How does a binder grip a surface where greasy side chains sit among polar groups? This site on bacterial serine acetyltransferase offers valines and phenylalanines to cover, but also an asparagine, a lysine, a glutamate and exposed backbone, all of which give up water when buried.

The target sequence: MSTNLGFTIPRHVFGPGLSIAHWGSIVVHPDVRVGKNCRIHSAVNIGVFNEKCPIIGDNVYIAPGAKLFGGIIIGNNVTIGANAVVNKDVPSNVTVGGIPAKIISENNSSGLIVKGYERACRK

The starting design, an 87-residue minibinder: MSVEERFYNLLKSLYDRYKHNISDEIKAFILNQMVFTQIYIEYGASEKDGRLMIKNVIKVAVRNILRYGIDPEVDRIMIEKLESFLN

Predicted complex (target, then binder):
């Protein structure tokens, strides 16, 4: 009987202060890089497209069901809304949502990330 | 038929055939991966991108079946079909 219950999330993808609200069905390609204090929810996929993976900044909140892929750059303090499909760069300090994702608010992620790197979360 | 379309069909067949023999966690996982695979199809992923995505999904799928499985014979069949898909 196999006991190989490896991590859902590759070890070197996320920086310090990762908060995972629900482990379940999260799939992240091992070449993805994510900064500090990420909050990630269930049913999120972060994948390769055109042989490139997303590079994601600090203090990013990723709501349930979001799909991120390709060689995109996601800035700092970004909120990614539920079920959003993100295939283009996202500037810092915004909220994106929809399919494909568009900026829907200039609100940042400061109220949605878990404290752990409070100094890192401040501008 | 693209590799992504074939993978979508595999996921759908596993769900449809075994939905009464798998946990809610595995059902939700399969349905979510059908959504992600459909996105790759709609955005015109190359075969190479599709194979890379599918390889990663299969690794996580097998781990989830080992963790949340409730029917050892169905678990074994699903794992065999998933692990052989890219051969």
């Amino acid at each position: 009987m196999s006991t190989n219950l490896g991590f859902t999330i590759p070890r070197h993808v996320f920086g310090p202060g990762l908060s995972i609200a629900h482990w379940g069905s999260i799939v992240v390609h091992p070449d993805v890089r994510v900064g500090k204090n990420c909050r990630i929810h269930s049913a999120v996929n972060i994948g390769v497209f055109n042989e490139k993976c997303p590079i994601i900044g600090d203090n990013v909140y990723i709501a349930p069901g979001a799909k991120l892929f390709g060689g995109i750059i996601i800035g700092n303090n970004v909120t990614i809304g539920a079920n959003a499909v993100v295939n283009k760069d996202v500037p810092s300090n915004v909220t994106v949502g929809g399919i494909p994702a568009k900026i829907i608010s200039e609100n940042n992620s400061s109220g949605l990330i878990v404290k752990g790197y409070e100094r890192a979360c401040r501008k | 038929m693209s590799v992504e379309e074939r993978f979508y069909n595999l996921l759908k067949s596993l769900y449809d055939r075994y939905k009464h023999n798998i946990s809610d966690e595995i059902k939700a996982f399969i349905l979510n991966q059908m959504v992600f695979t459909q996105i790759y199809i709609e955005y015109g992923a190359s075969e190479k991108d599709g194979r890379l995505m599918i390889k990663n999904v299969i690794k996580v799928a097998v781990r989830n079946i080992l963790r949340y499985g409730i029917d050892p014979e169905v678990d074994r069949i699903m794992i065999e079909k998933l692990e052989s898909f890219l051969n």

Structures and outcomes here are computed rather than measured, with each verdict drawn from scoring a predicted interface. The binder meets the target mainly through its second and third helices. Every swap is made in the binder, and each variant is built on the running best and compared with it.

What does isoleucine do in place of Val62?

Prediction: The swap is tolerated, with no real change in rank. Neither side chain at this third-helix position keeps steady contact with the target, so the extra carbon presumably has nothing to grip. The starting design remains the running best.

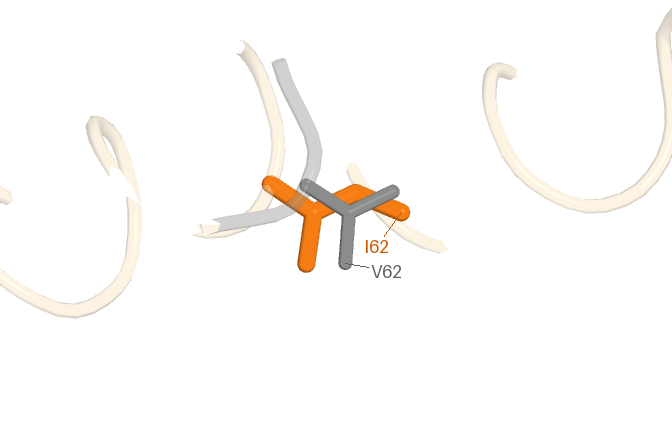
Isoleucine in place of Val62, with no target residue near enough to draw; close-ups show old side chains in gray, new ones in orange and target residues in blue. Here and below, any dashes link polar atoms that lie close in one sampled model; the text counts only contacts that most of the models share.

How does tyrosine fare in place of Leu52?

Prediction: It ranks about level and is set aside. Leucine, on the third helix, rests against the target's Val48. The larger ring keeps that contact and reaches the target's His29 and Pro30, yet the wider reach brings no predicted gain.

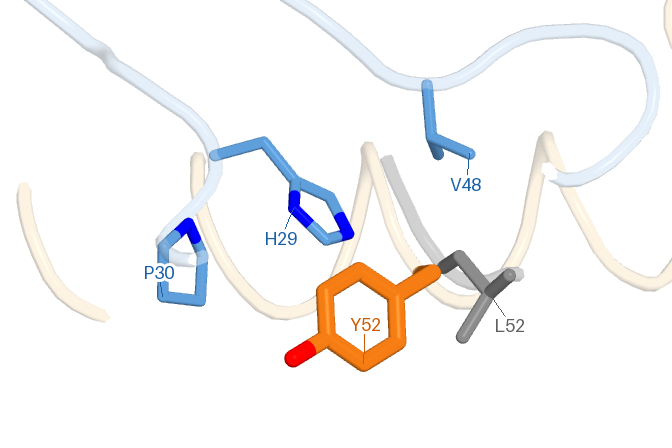
Tyrosine in place of Leu52, with the target's His29, Pro30 and Val48.

What about glutamate in place of Val35, together with methionine in place of Arg63?

Prediction: The pair is expected to help, and becomes the running best. On the second helix, Val35 only grazes the target's Lys67, and glutamate finds no steady partner. On the third, Arg63 lies against the target's Gly6, Phe7 and Thr8, hydrogen-bonding to Thr8 and the Gly6 backbone; methionine keeps only the packing on Thr8. Fewer contacts do not explain a gain, and neither swap can take the credit alone.

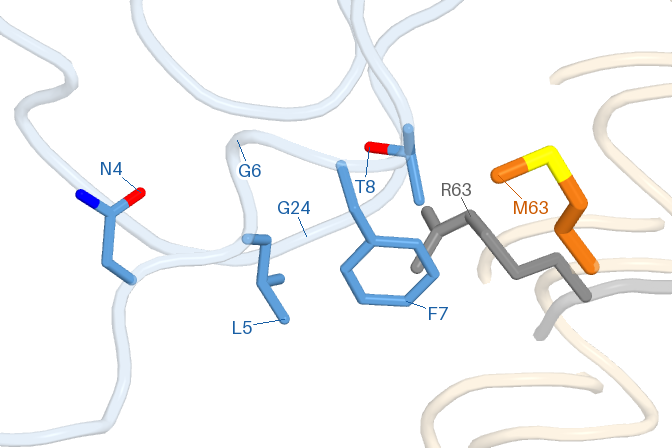
Methionine in place of Arg63, with the target's Asn4, Leu5, Gly6, Phe7, Thr8 and Gly24.

Does aspartate in place of Glu25 matter?

Prediction: The rank holds steady, so glutamate stays. On the second helix, it has no lasting target contact, and the shorter acid merely brushes the target's His22. The binder's Met63 also slips off the target's Thr8, at no evident cost.

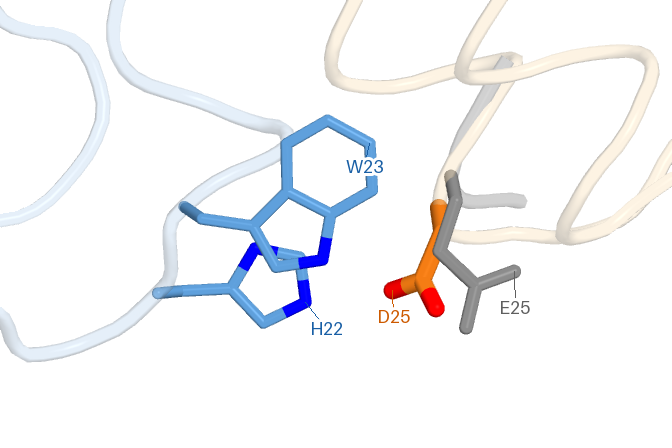
Aspartate in place of Glu25, with the target's His22 and Trp23.

What happens with histidine in place of Phe36?

Prediction: This variant ranks lower and is dropped. Phenylalanine, on the second helix, lies against the target's Asn45 and Lys67. Histidine keeps both contacts and hydrogen-bonds to Asn45, but the binder's Tyr40 loses the target's Phe69. A smaller, more polar ring probably covers this patch less well.

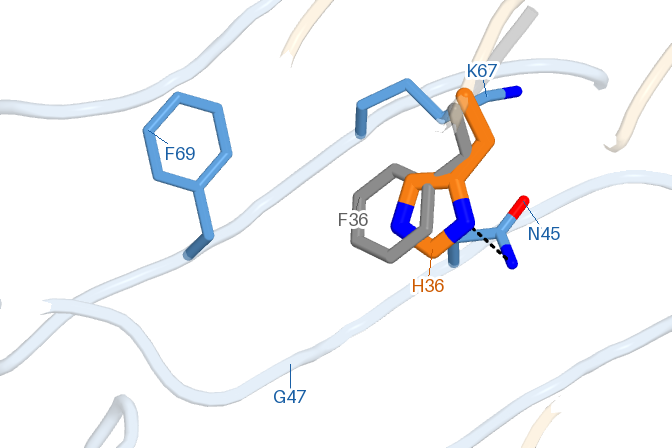
Histidine in place of Phe36, with the target's Asn45, Gly47, Lys67 and Phe69.

How about arginine in place of Ala45, along with alanine in place of Lys48?

Prediction: The loss is large, and both swaps are discarded. In the running best, the loop residue Ala45 touches the target's Phe49, and Lys48 on the third helix forms a salt bridge with the target's Glu51. The variant cannot be placed reliably on the target, leaving no new contacts to read. Crowding by arginine is plausible, but the swaps are not separated.

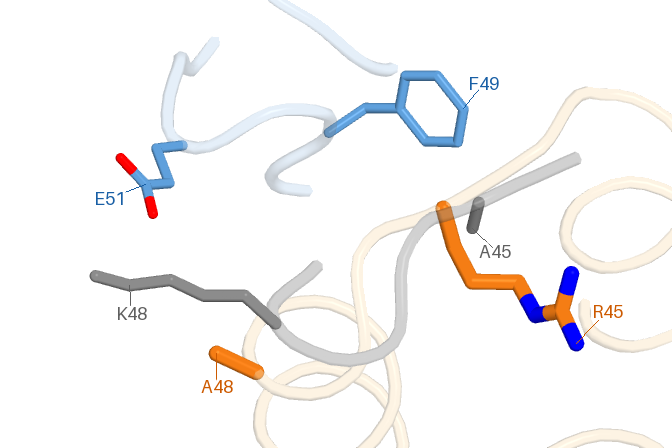
Arginine in place of Ala45 and alanine in place of Lys48, with the target's Phe49 and Glu51.

And isoleucine in place of Glu25?

Prediction: The score hardly moves, and the running best stands. Isoleucine, like glutamate, makes no steady target contact. Acidic and greasy side chains fare alike here, suggesting a position outside the working interface.

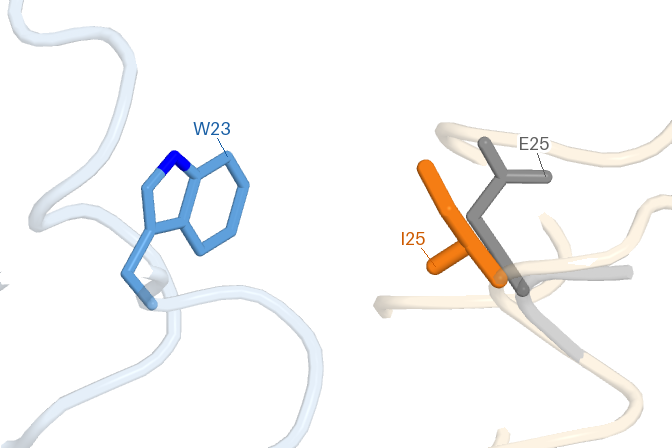
Isoleucine in place of Glu25, with the target's Trp23.

What comes of phenylalanine in place of Asn56?

Prediction: It is expected to hurt, and is not kept. In the running best, this third-helix asparagine skims the target from Val27 to Pro30. The ring settles against the target's His29 and Pro30, while the binder's Met53 gains the target's Gly47 and Val48. These added contacts leave the loss unexplained.

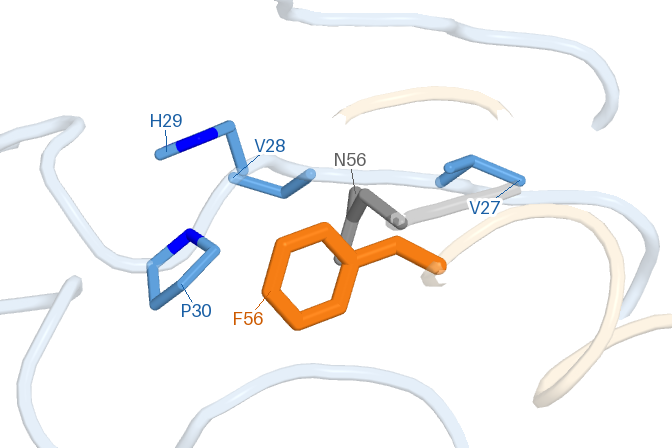
Phenylalanine in place of Asn56, with the target's Val27, Val28, His29 and Pro30.

Where does tryptophan in place of Phe36 land?

Prediction: It is superior by the score and becomes the running best. The indole keeps phenylalanine's contacts with the target's Asn45 and Lys67 and extends to Ile46, Gly47 and Phe69. The binder's Tyr40 lets go of the target's Phe69, and its Tyr43 of Asn87. A broad ring spanning neighbouring strands apparently more than compensates.

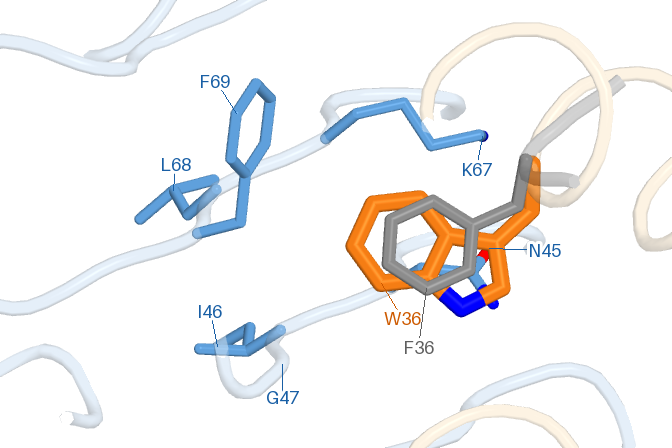
Tryptophan in place of Phe36, with the target's Asn45, Ile46, Gly47, Lys67, Leu68 and Phe69.

What follows from leucine in place of Gln33 and valine in place of Tyr43?

Prediction: Together they rank far lower, and neither is carried forward. Both sit on the second helix. Glutamine hydrogen-bonds to the target's Asn45; leucine cannot, and only grazes Val27. Tyrosine covers the target's Phe49 and Phe69, whereas valine reaches just Phe49. The binder's Asn32 also loses its bond to the target's Ala43 backbone. Lost polar pairing, lost aromatic cover or both could be responsible.

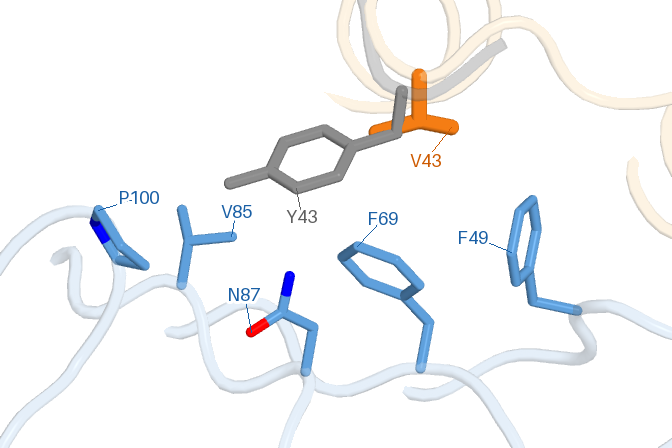
Valine in place of Tyr43, with the target's Phe49, Phe69, Val85, Asn87 and Pro100.

What is the effect of aspartate in place of Asn32?

Prediction: The swap is damaging, so asparagine stays. From the second helix, its amide hydrogen-bonds to the target's Asn45, Lys67 and Ala43 backbone. Aspartate still touches Ala43 but trades those bonds for a salt bridge with Lys67. An amide both donates and accepts hydrogen bonds, while a carboxylate only accepts, which likely fits this polar cluster less well.

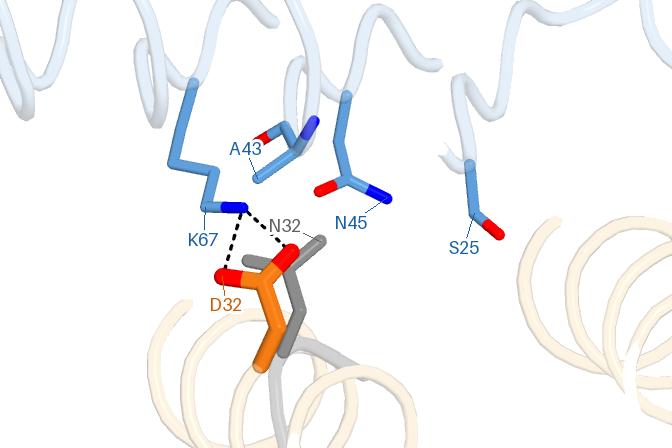
Aspartate in place of Asn32, with the target's Ser25, Ala43, Asn45 and Lys67.

How does isoleucine compare in place of Leu52?

Prediction: It ranks higher and takes over as the running best. Both isomers rest on the target's Val48, and now the binder's Asp49 does too. Since tyrosine's longer reach gains nothing here, the benefit may lie in how isoleucine's branching seats this part of the helix.

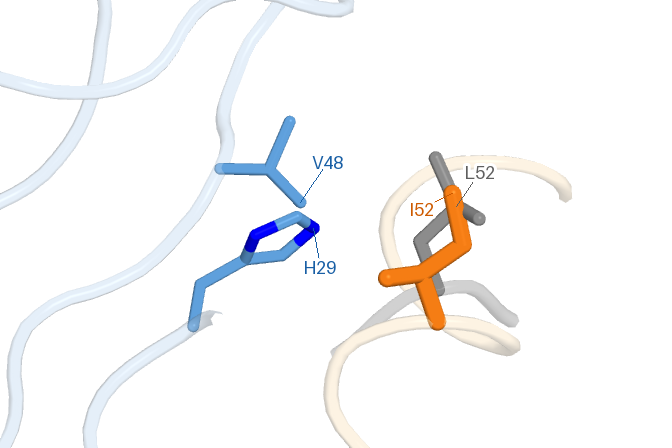
Isoleucine in place of Leu52, with the target's His29 and Val48.

What does asparagine bring in place of Lys48?

Prediction: There is neither clear gain nor clear loss, and lysine is retained. The salt bridge to the target's Glu51 gives way to a glancing touch, so it seems dispensable. That casts suspicion on Arg45 in the earlier double swap, without isolating it.

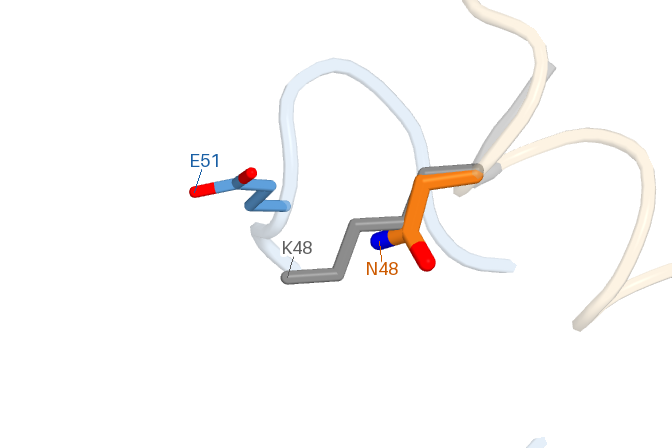
Asparagine in place of Lys48, with the target's Glu51.

What if serine stands in place of Trp36?

Prediction: The variant is far inferior by the score, and tryptophan stays. Serine hydrogen-bonds to the target's Asn45 and touches Lys67, but abandons Ile46, Gly47 and Phe69, though the binder's Ile39 picks up the target's Val85. As with histidine, a hydrogen bond seems a poor substitute for broad cover.

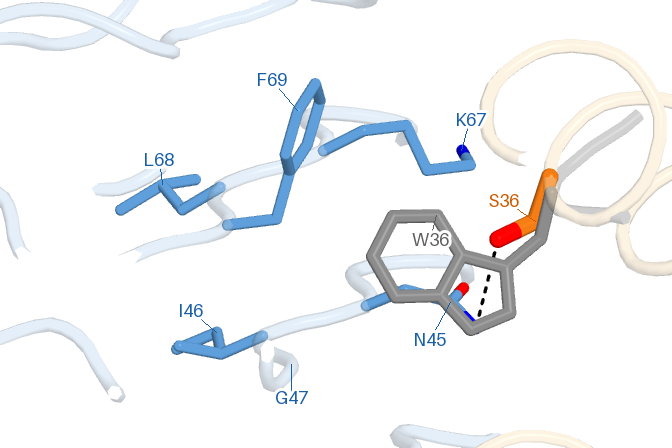
Serine in place of Trp36, with the target's Asn45, Ile46, Gly47, Lys67, Leu68 and Phe69.

How do tryptophan in place of Asn32 and leucine in place of Ala45 fare together?

Prediction: They bring a large loss and are left behind. Trp32 leans on the target's Ser25 and Ala43 without asparagine's hydrogen bonds, while Leu45 touches the target's Phe49 as alanine does. The binder's Trp36 and Tyr43 lose the target's Ile46 and Phe49 respectively, while its Ile39 and Tyr40 gain Val85 and Phe69. Bulk may be shifting the helix, but neither swap is tested alone.

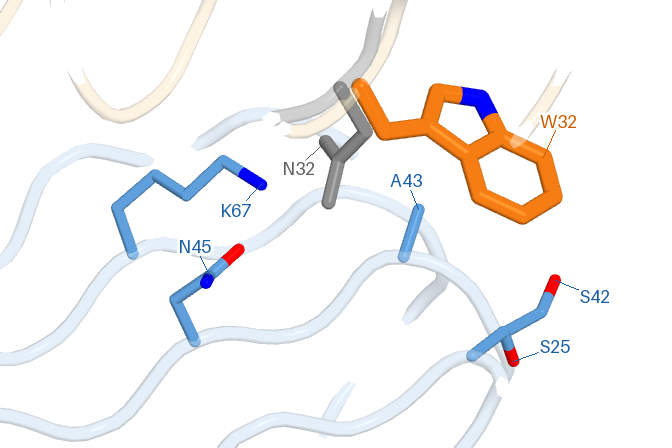
Tryptophan in place of Asn32, with the target's Ser25, Ser42, Ala43, Asn45 and Lys67.

What changes with glutamate in place of Arg67?

Prediction: The charge reversal is tolerated but not adopted. This third-helix arginine brushes the target's Met1 and Thr3, whereas glutamate lies against the target's Trp23. Neither arrangement appears to contribute much.

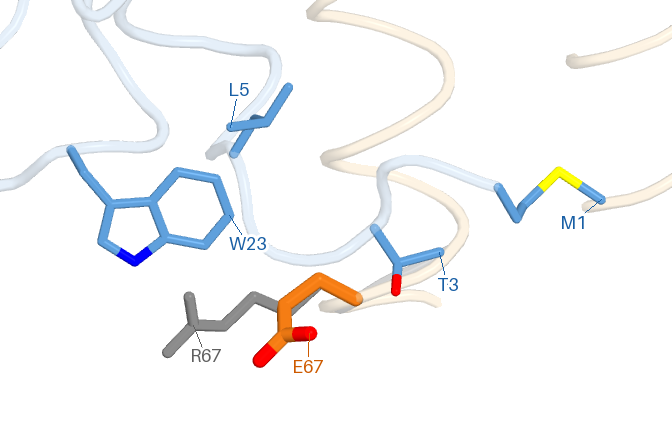
Glutamate in place of Arg67, with the target's Met1, Thr3, Leu5 and Trp23.

The overall best carries Glu35, Trp36, Ile52 and Met63. It ranks far above the start, and its interface is predicted with confidence.

Its sequence: MSVEERFYNLLKSLYDRYKHNISDEIKAFILNQMEWTQIYIEYGASEKDGRIMIKNVIKVAVMNILRYGIDPEVDRIMIEKLESFLN

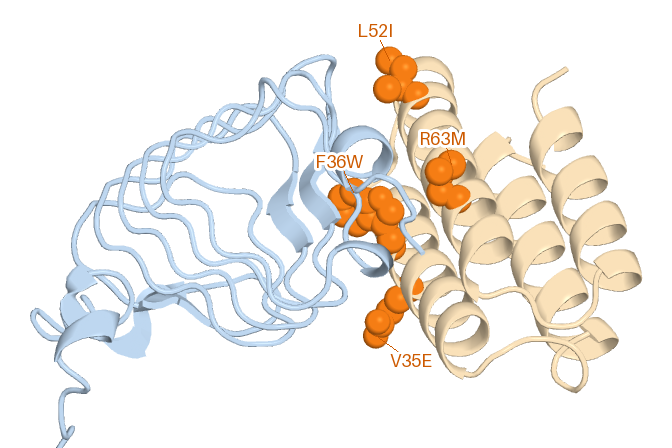
The final complex, with the target pale blue, the binder pale orange and side chains that differ from the start as orange spheres.

So what does this target want? The predictions favor a broad aromatic at binder position 36, spanning the target's Asn45 to Gly47, Lys67 and Phe69. Beside it they favor a neutral amide at 32, bonding to the target's Asn45, Lys67 and Ala43 backbone, and isoleucine at 52 against the target's Val48.

On evidence from paired swaps only, they favor keeping the binder's Gln33 for hydrogen bonding, Tyr43 for aromatic cover and Ala45 for its small size, and adopting Glu35 with Met63, which ends up on the target's Phe7. The binder's Tyr40, Asp49 and Asn64 bond to target backbone, and its Phe29, Ile39 and Val60 add nonpolar packing, though none is varied.

Binder positions 25, 48, 62 and 67 tolerate the swaps tried. The predictions argue against smaller, polar residues at 36, an acid at 32 and phenylalanine at 56, each of which adds a contact or bond yet ranks lower.